# Mutating a minibinder against a bacterial SRPBCC domain-containing protein

The target is a bacterial SRPBCC domain-containing protein.

Target sequence: MSAEANALRLARTVAATPEQVFEAWTSSGMMERWKHPDPSAGVEVDVDLRVGGRYSIRLEVDDGHVTAHGAYREIDPPCRLVYTWCWREPHPMRAETLVTVEFVPAEEGTEIRLSHEGLPTPEDKEGHEEGWKTCLERLVDLVSER

Starting binder sequence: MSKEEVIEKVRKKIEKIEGLSEKEKEEILEKFKKKLSKTEDPERAYYYILMDMAGYIRIGRKRARRRR

Backbone model:
Amino acid sequence: MSAEANALRLARTVAATPEQVFEAWTSSGMMERWKHPDPSAGVEVDVDLRVGGRYSIRLEVDDGHVTAHGAYREIDPPCRLVYTWCWREPHPMRAETLVTVEFVPAEEGTEIRLSHEGLPTPEDKEGHEEGWKTCLERLVDLVSER
Amino acid sequence: MSKEEVIEKVRKKIEKIEGLSEKEKEEILEKFKKKLSKTEDPERAYYYILMDMAGYIRIGRKRARRRR
Repeated sequence: MSAEANALRLARTVAATPEQVFEAWTSSGMMERWKHPDPSAGVEVDVDLRVGGRYSIRLEVDDGHVTAHGAYREIDPPCRLVYTWCWREPHPMRAETLVTVEFVPAEEGTEIRLSHEGLPTPEDKEGHEEGWKTCLERLVDLVSER
Repeated sequence: MSKEEVIEKVRKKIEKIEGLSEKEKEEILEKFKKKLSKTEDPERAYYYILMDMAGYIRIGRKRARRRR
């Protein structure tokens, strides 16, 4: 099965500038506010925002946590990021995947174009799609606040 | 974990969600049972279900706060 066949693609327009959306995606304080579907659940984010720098996102789930982590491959503010995405145990996915996100100016703000490649099974693709969609709803709410 | 063990854990967590009706809870449980019926790896499915469930927990808590 090719990487293209398993690629997850999403698009969402938000009423914010590309610079604002880029900041939401790269600021640890901002990410801690939208990277969990449950706003009352704990999120801890560490970011070293440079090519080759690493990030981690520790999400409360159940009685424990799961941690996503990876490295930045491209950083082109305010329009584009490319970074790897892995999970630590106890999350069962063992693949290194790749996230590409672009922030494209639009009449109503910014169109977020997200691609998530290398997800090893259709179940992983479906699960990550649901996760991204729910987090994006929170991002929309966050950038629409005054 | 087996599918049956995951279903039981999911059922117990759904029962505890504040602010949702019993009908809504049953609909959510059926959604997750359907996902579990398709999986060959119930433990993997469980982690994805936990993240999906967090959205329903958010909705329920928001409703519970408004009732106060």

All structures and effects described here are computed predictions, and none has been checked by experiment.

## Trial 1: T39S and M51F

In the starting binder, loop residue T39 hydrogen-bonds to target E123, while M51 in helix 3 rests against target H36 and P37. The pair of mutations is predicted to improve binding, and the variant becomes the running best.

Serine keeps the hydroxyl group and the hydrogen bond. F51 reaches target L59 and W87, whose hydrophobic side chains suit an aromatic ring. This packing is a plausible source of the gain, although neither mutation is tested alone.

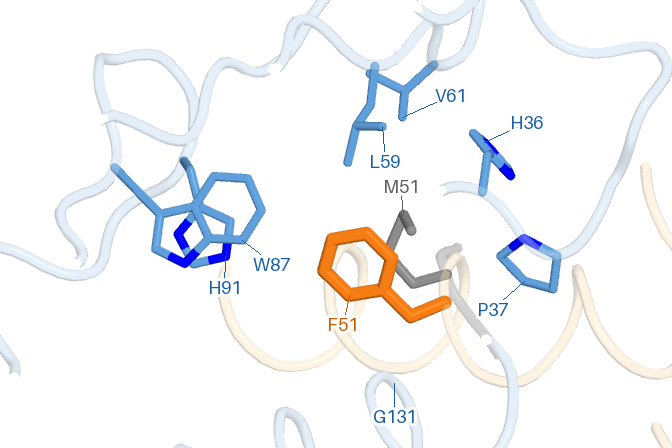
M51F near target H36, P37, L59 and W87, with the old side chain gray, the new one orange and target residues blue. Dashes in these pictures mark polar contacts in a single prediction; only those that persist from model to model count as bonds in the text.

## Trial 2: L50F, A54I and R58W

Along helix 3, L50 grazes target V61 and A54 contacts target P37. R58 lies against target P37, E137 and R138, forming salt bridges with E137 and D141. Predicted affinity falls, and the mutations are dropped.

Each new side chain finds a partner on the target: F50 meets V61, I54 meets H36 and P37, and W58 meets R138 and D141. However, the salt bridges at 58 disappear, and binder R44 loses its packing against target D124. The added bulk may shift the helix.

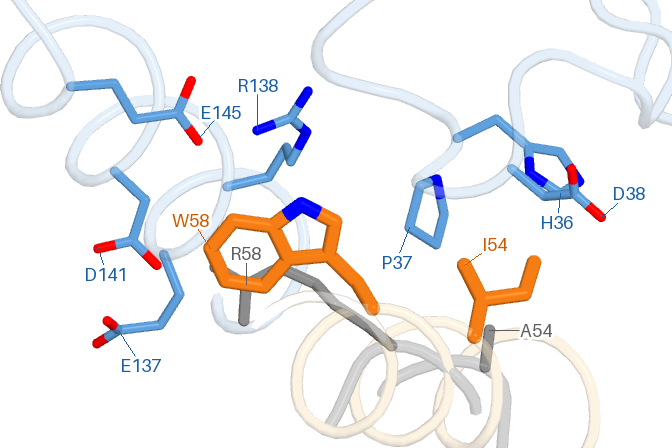
R58W and A54I beside target H36, P37, E137, R138 and D141.

## Trial 3: K13F

K13 in helix 1 forms a salt bridge with target D62. Predicted affinity is essentially unchanged, so the running best keeps lysine.

F13 makes no lasting contact, while binder L50 gains one with target D62. Either the salt bridge contributes little or the new packing offsets its loss.

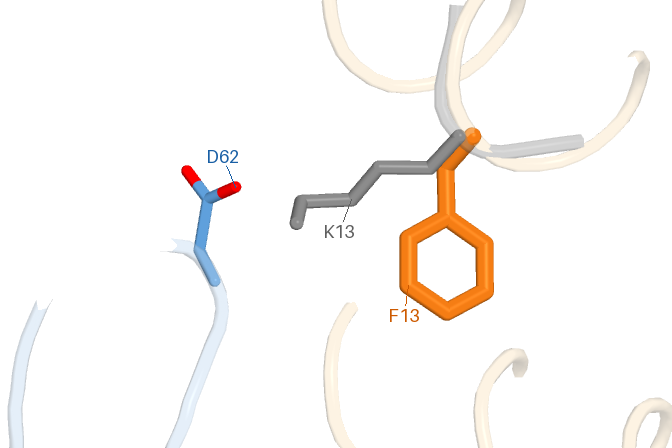
K13F beside target D62.

## Trial 4: Y48I, F51V and G55Y

Y48 in helix 3 nestles among target H91, E123, D124, G127 and H128, hydrogen-bonding to D124. F51 contacts target L59 and W87, and G55 skims target P37 and T134. The combination is computed to be strongly unfavorable and is discarded.

The binder can no longer be placed reliably. Smaller, β-branched residues probably cannot fill the space of the two aromatic rings, and a rigid ring at 55 may add a problem of its own.

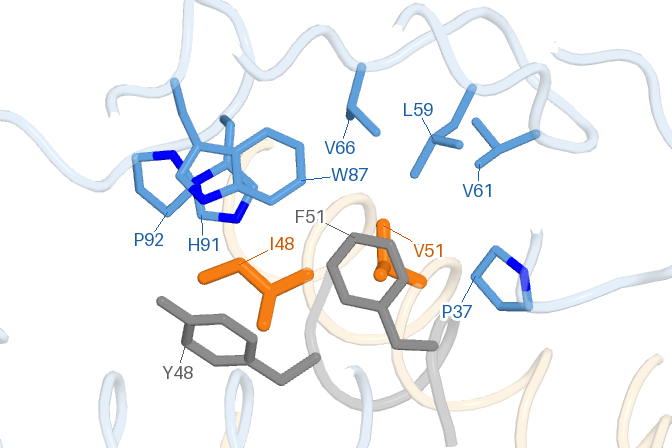
Y48I and F51V with target L59, W87, H91 and P92.

## Trial 5: K9G, D52Y and R58K

K9 in helix 1 pairs with target D62. In helix 3, D52 sits near the like charge of target E130, and R58 bridges to target E137 and D141. These mutations are predicted to impair binding and are not kept.

The modelled arrangement is too uncertain to explain the loss. Glycine removes a charge and tends to weaken helices, but any of the three changes could be responsible.

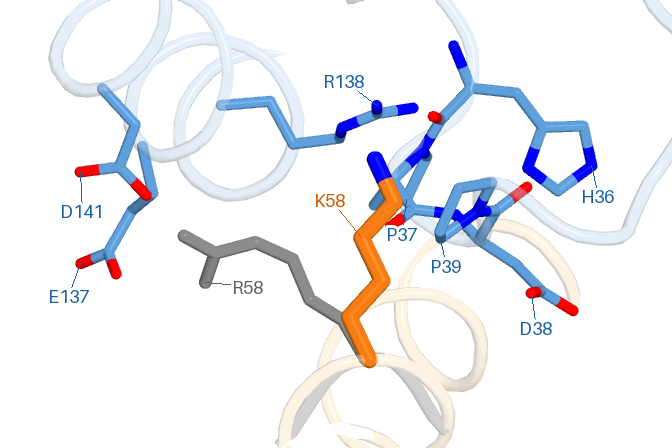
R58K, overlaid on the earlier design's pose, near target P37, E137, R138 and D141.

## Trial 6: Y48M, D52T and G55Y

Y48 occupies the site between target H91, D124 and H128, D52 neighbors target E130, and G55 lightly brushes target P37 and T134. Predicted affinity falls sharply, and the running best stands.

No dependable binding geometry emerges. Methionine offers neither the ring nor the hydroxyl of tyrosine, which may outweigh any relief of repulsion at 52. As in trial 4, the accompanying G55Y clouds the interpretation.

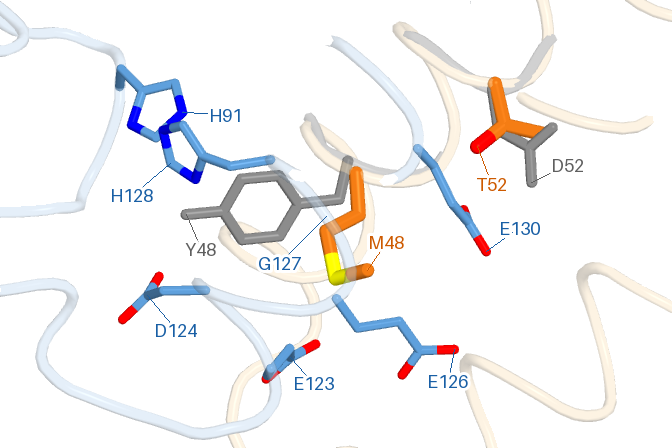
Y48M and D52T, overlaid on the earlier design's pose, with target H91, D124, H128 and E130.

## Trial 7: A54N

The methyl group of A54 rests on target P37. This single mutation is predicted to destabilize the complex, so alanine stays.

N54 touches both P37 and D38 of the target, and binder K13 gains packing against target D62. The extra contacts do not explain the loss, though partly burying a polar amide without a new hydrogen bond may carry a cost here.

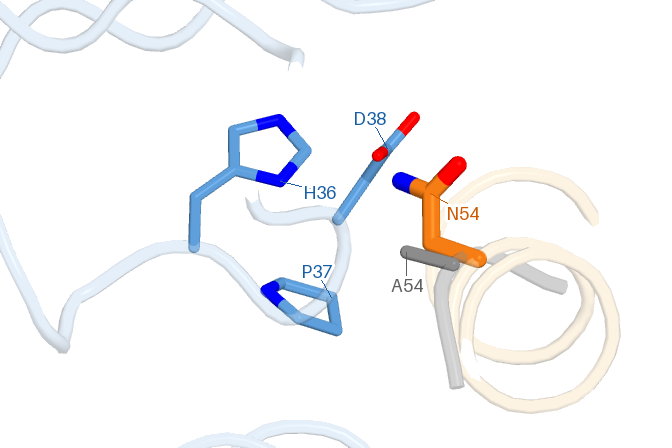
A54N beside target H36, P37 and D38.

## Trial 8: R44P and F51K

R44, early in helix 3, contacts target P92 and E123 and forms a salt bridge with target D124. F51 lies against target L59 and W87. The pair is predicted to impair binding severely and is rejected.

The binder's position becomes uncertain. Proline removes the salt bridge and may distort the helix, while lysine brings a charge to a hydrophobic site. Either could be costly.

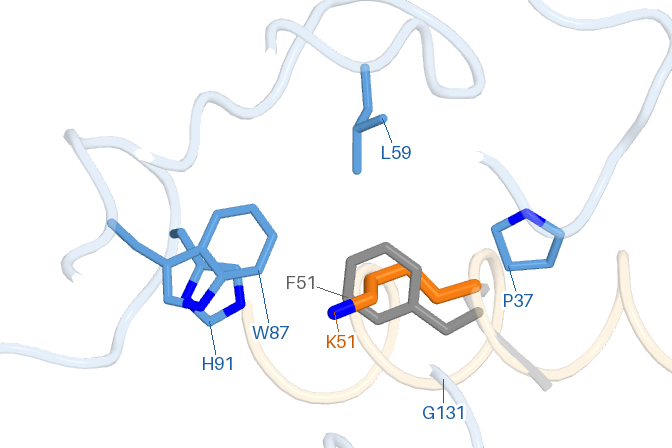
F51K with target P37, L59 and W87.

## Trial 9: K13Y and F51N

The mutations replace the lysine paired with target D62 and the ring that meets target L59 and W87. The result is computed to be unfavorable, and neither is retained.

Y13 leans on target D62, while N51 contacts target P37 in place of the hydrophobic pair. A short, polar amide probably substitutes poorly for the ring.

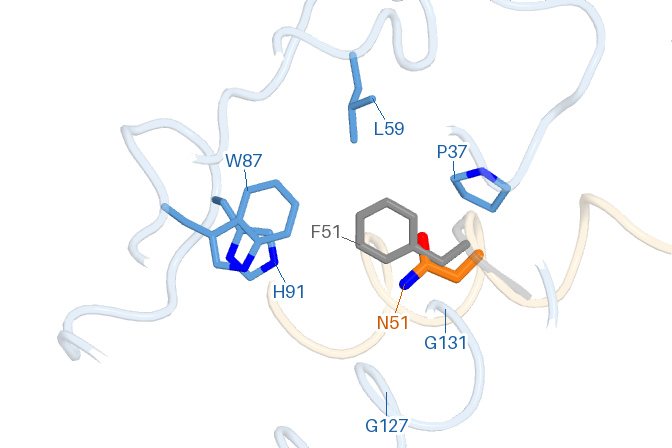
F51N near target P37, L59 and W87.

## Trial 10: E43T and F51L

E43 in helix 3 has only glancing contact with target P90 and P92, whereas F51 is seated on target L59 and W87. Predicted affinity falls, leaving the running best in place.

T43 just reaches target P92, and L51 only brushes target P37 and V61. Hydrophobicity alone seems insufficient at 51, where size and shape may also matter, although E43T could contribute.

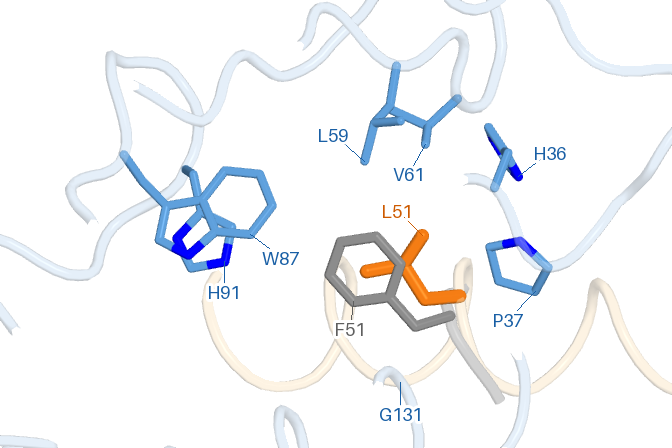
F51L among target P37, L59, V61 and W87.

## Trial 11: K13Q and F51E

K13 supplies the salt bridge to target D62, and F51 the contact with target L59 and W87. The mutations are predicted to destabilize the complex and are set aside.

There is no trustworthy placement from which to read new contacts. A likely penalty is the cost of stripping water from a carboxylate in nonpolar surroundings.

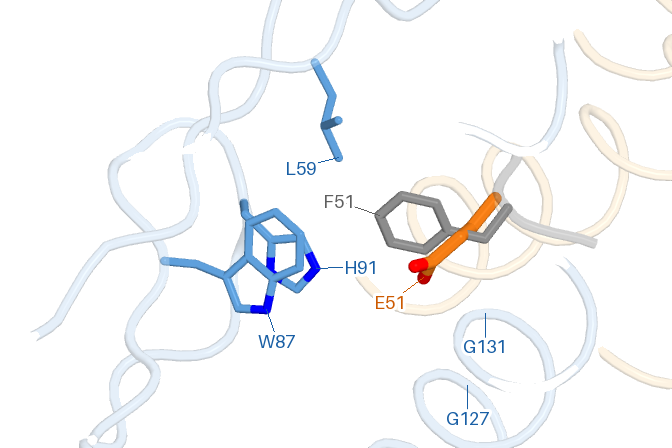
F51E with target L59, W87 and H91.

## Trial 12: R58A

R58 contacts target P37 and forms salt bridges with target E137 and D141, while lying close to the positive target R138. The mutation is computed to be favorable and enters the running best.

A58 only skims target P37, D38 and P39. Relief of charge repulsion, together with no longer having to immobilize a long side chain, may outweigh the lost bridges. Exposed ion pairs are often worth less than they appear.

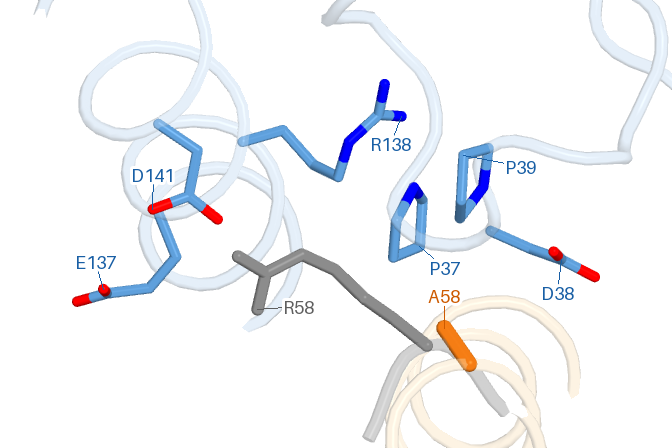
R58A near target P37, D38, E137, R138 and D141.

## Trial 13: K13N and F51V

K13 still pairs with target D62, while F51 now sits against target H36, P37, L59 and V61. The changes are predicted to impair binding and are not carried forward.

N13 scarcely reaches target D62, and V51 merely grazes target P37 and G131. Binder R44 and R61 lose interactions, though binder I57 and K62 gain some. Valine probably underfills the site, letting the helix settle differently.

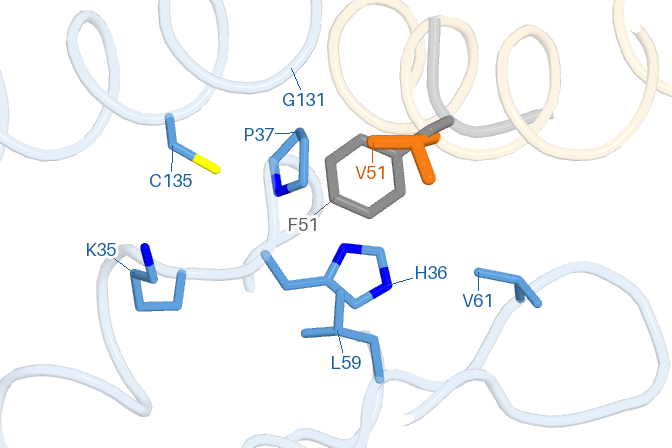
F51V with target H36, P37, L59, V61 and G131.

## Trial 14: R44K, G55R and I57K

R44 contacts target E123, bridges to target D124 and hydrogen-bonds to the backbone of target P92. Farther along helix 3, G55 and I57 lightly touch target P37 and D38, respectively. Predicted affinity rises, and all three mutations join the running best.

K44 retains the salt bridge and packing against target P92, R55 reaches target T134, and K57 stays marginal. Binder K13 and A58 gain packing, while binder Y46 loses a hydrogen bond and A54 loses packing. The new contact at 55 and extra positive charge near acidic target loops may help, but their shares cannot be separated.

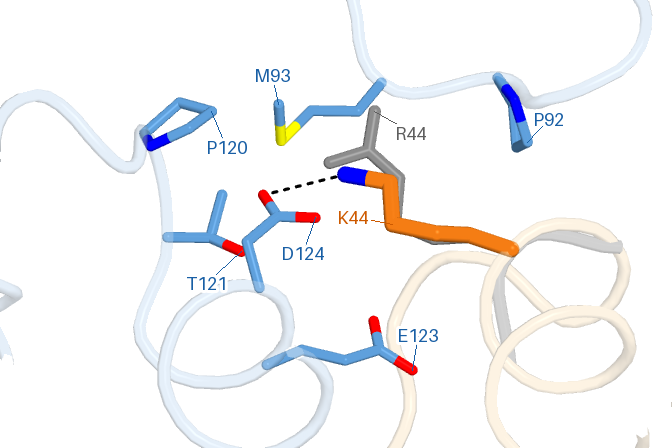
R44K beside target P92, E123 and D124.

## Trial 15: S39H and Y48H

S39 hydrogen-bonds to target E123, and Y48 to target D124 from its site beside target H91 and H128. The pair is predicted to destabilize the complex greatly and is discarded.

The variant has no well-defined position on the target. Histidine is aromatic but shorter than tyrosine, so it may fail to reproduce the packing and hydrogen bond at 48. The loop contact may suffer too.

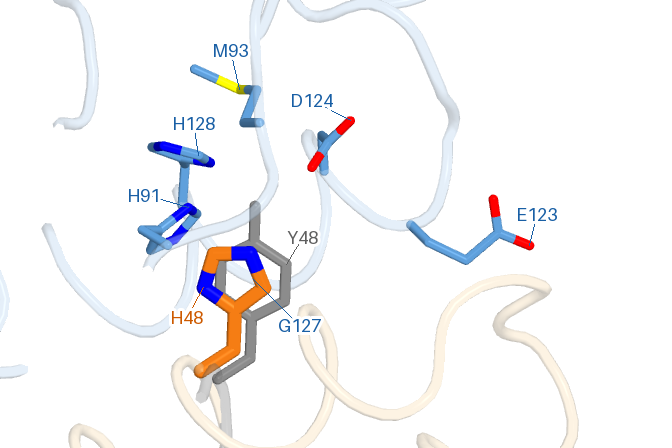
Y48H among target H91, E123, D124 and H128.

## Trial 16: Y48S and L50R

Y48 lies between target H91 and the helix bearing target D124 and H128, while L50 rests on target V61. Predicted affinity falls steeply, and the running best is unchanged.

New contacts cannot be assigned with confidence. Serine probably leaves a cavity, and arginine puts a charge beside a nonpolar partner. Every replacement of Y48 so far accompanies a large loss, although none is isolated.

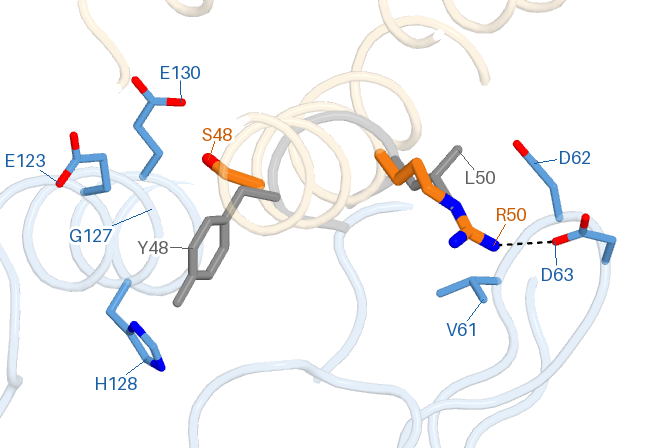
Y48S and L50R with target V61, E123, G127 and H128.

## Trial 17: A45R

A45 in helix 3 is only just in contact with target E123. The mutation is computed to be roughly neutral and is not adopted.

R45 forms salt bridges with target E123 and E126, and binder K35 also pairs with target E126. Meanwhile, binder Y48 loses its packing against target E123, so gains and losses may cancel.

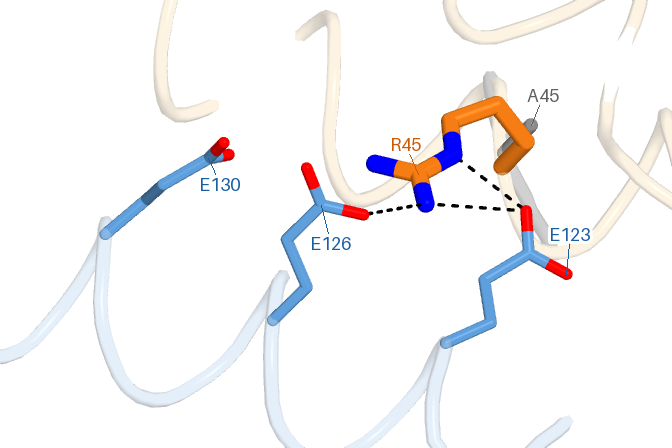
A45R near target E123, E126 and E130.

## Trial 18: K13F and M53I

K13 lies against target D62 in a salt bridge, and M53 in helix 3 has no persistent target contact. The pair is predicted to improve binding, giving a new running best.

F13 now covers target D62 and D63, and I53 grazes target D62. Binder Y47 gains contact with target H91, while F51 loses target H36. Since K13F alone is neutral in trial 3, I53 may help position the ring, though the mutations adopted in between could also matter.

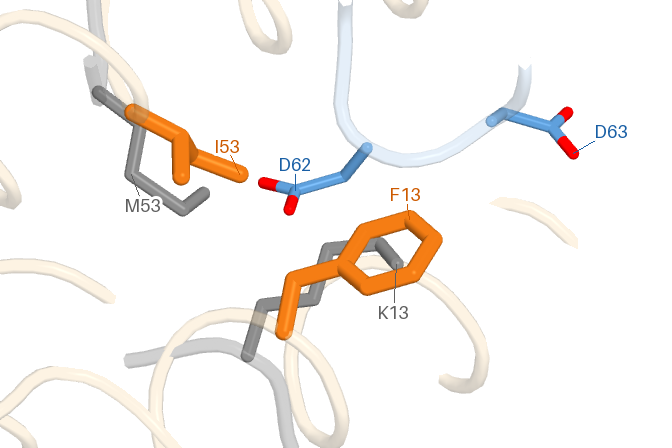
K13F and M53I beside target D62 and D63.

## Trial 19: E15K, A45R and A54N

E15 in helix 1 makes no stable target contact. A45 brushes target E123, and A54 skims target H36, P37 and D38. Predicted affinity stays about level, and the running best is retained.

K15 remains off the interface. R45 again bridges to target E123 and E126 as Y48 loses contact with E123. N54 settles against target H36, P37 and D38, and F51 regains target H36. The penalty for A54N in trial 7 may be offset here, or may depend on its surroundings.

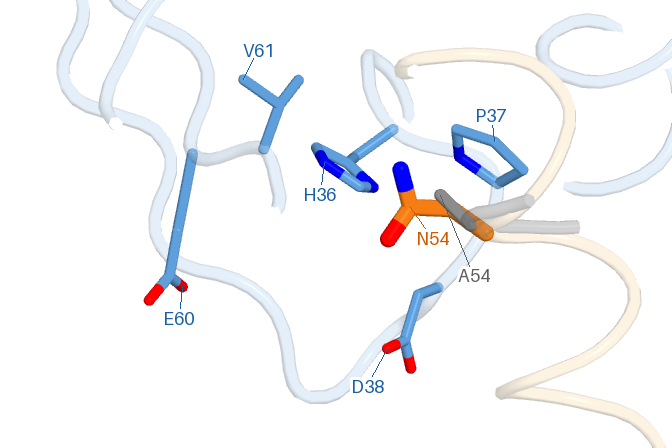
A54N with target H36, P37 and D38.

## The final design and what the target favors

The overall best is the design from trial 18, carrying K13F, T39S, R44K, M51F, M53I, G55R, I57K and R58A. Its predicted binding is far better than that of the starting design, and its interface is modelled with confidence.

Final binder sequence: MSKEEVIEKVRKFIEKIEGLSEKEKEEILEKFKKKLSKSEDPEKAYYYILFDIARYKAIGRKRARRRR

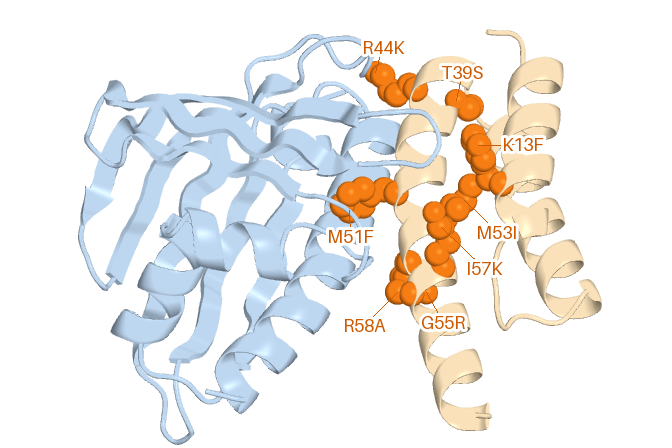
The final complex, with the target pale blue, the binder pale orange and side chains that differ from the start as orange spheres.

The predictions favor an interface built on aromatic residues in binder helix 3. Tyrosine at 48 fits beside target H91 and G127 and hydrogen-bonds to target D124 and H128. Phenylalanine at 51 fills a largely nonpolar site, lined in the final model by target P37, L59, G131 and C135. Binder Y47, never varied, and L50 extend this packing.

Around that center, the favored design has a small hydroxyl residue at 39 for target E123, arginine at 55 against target T134, and positive side chains at 9, 35, 44, 57 and 61 for target D63, E130, D124, D62 and D38, respectively. Alanine suits 54 and 58, and phenylalanine at 13 is favored in the company of isoleucine at 53.

The predictions argue against replacing Y48, against aliphatic, polar or charged substitutes for F51, and, less directly, against proline at 44 or tyrosine at 55. Extra salt bridges at the rim do not by themselves raise predicted affinity.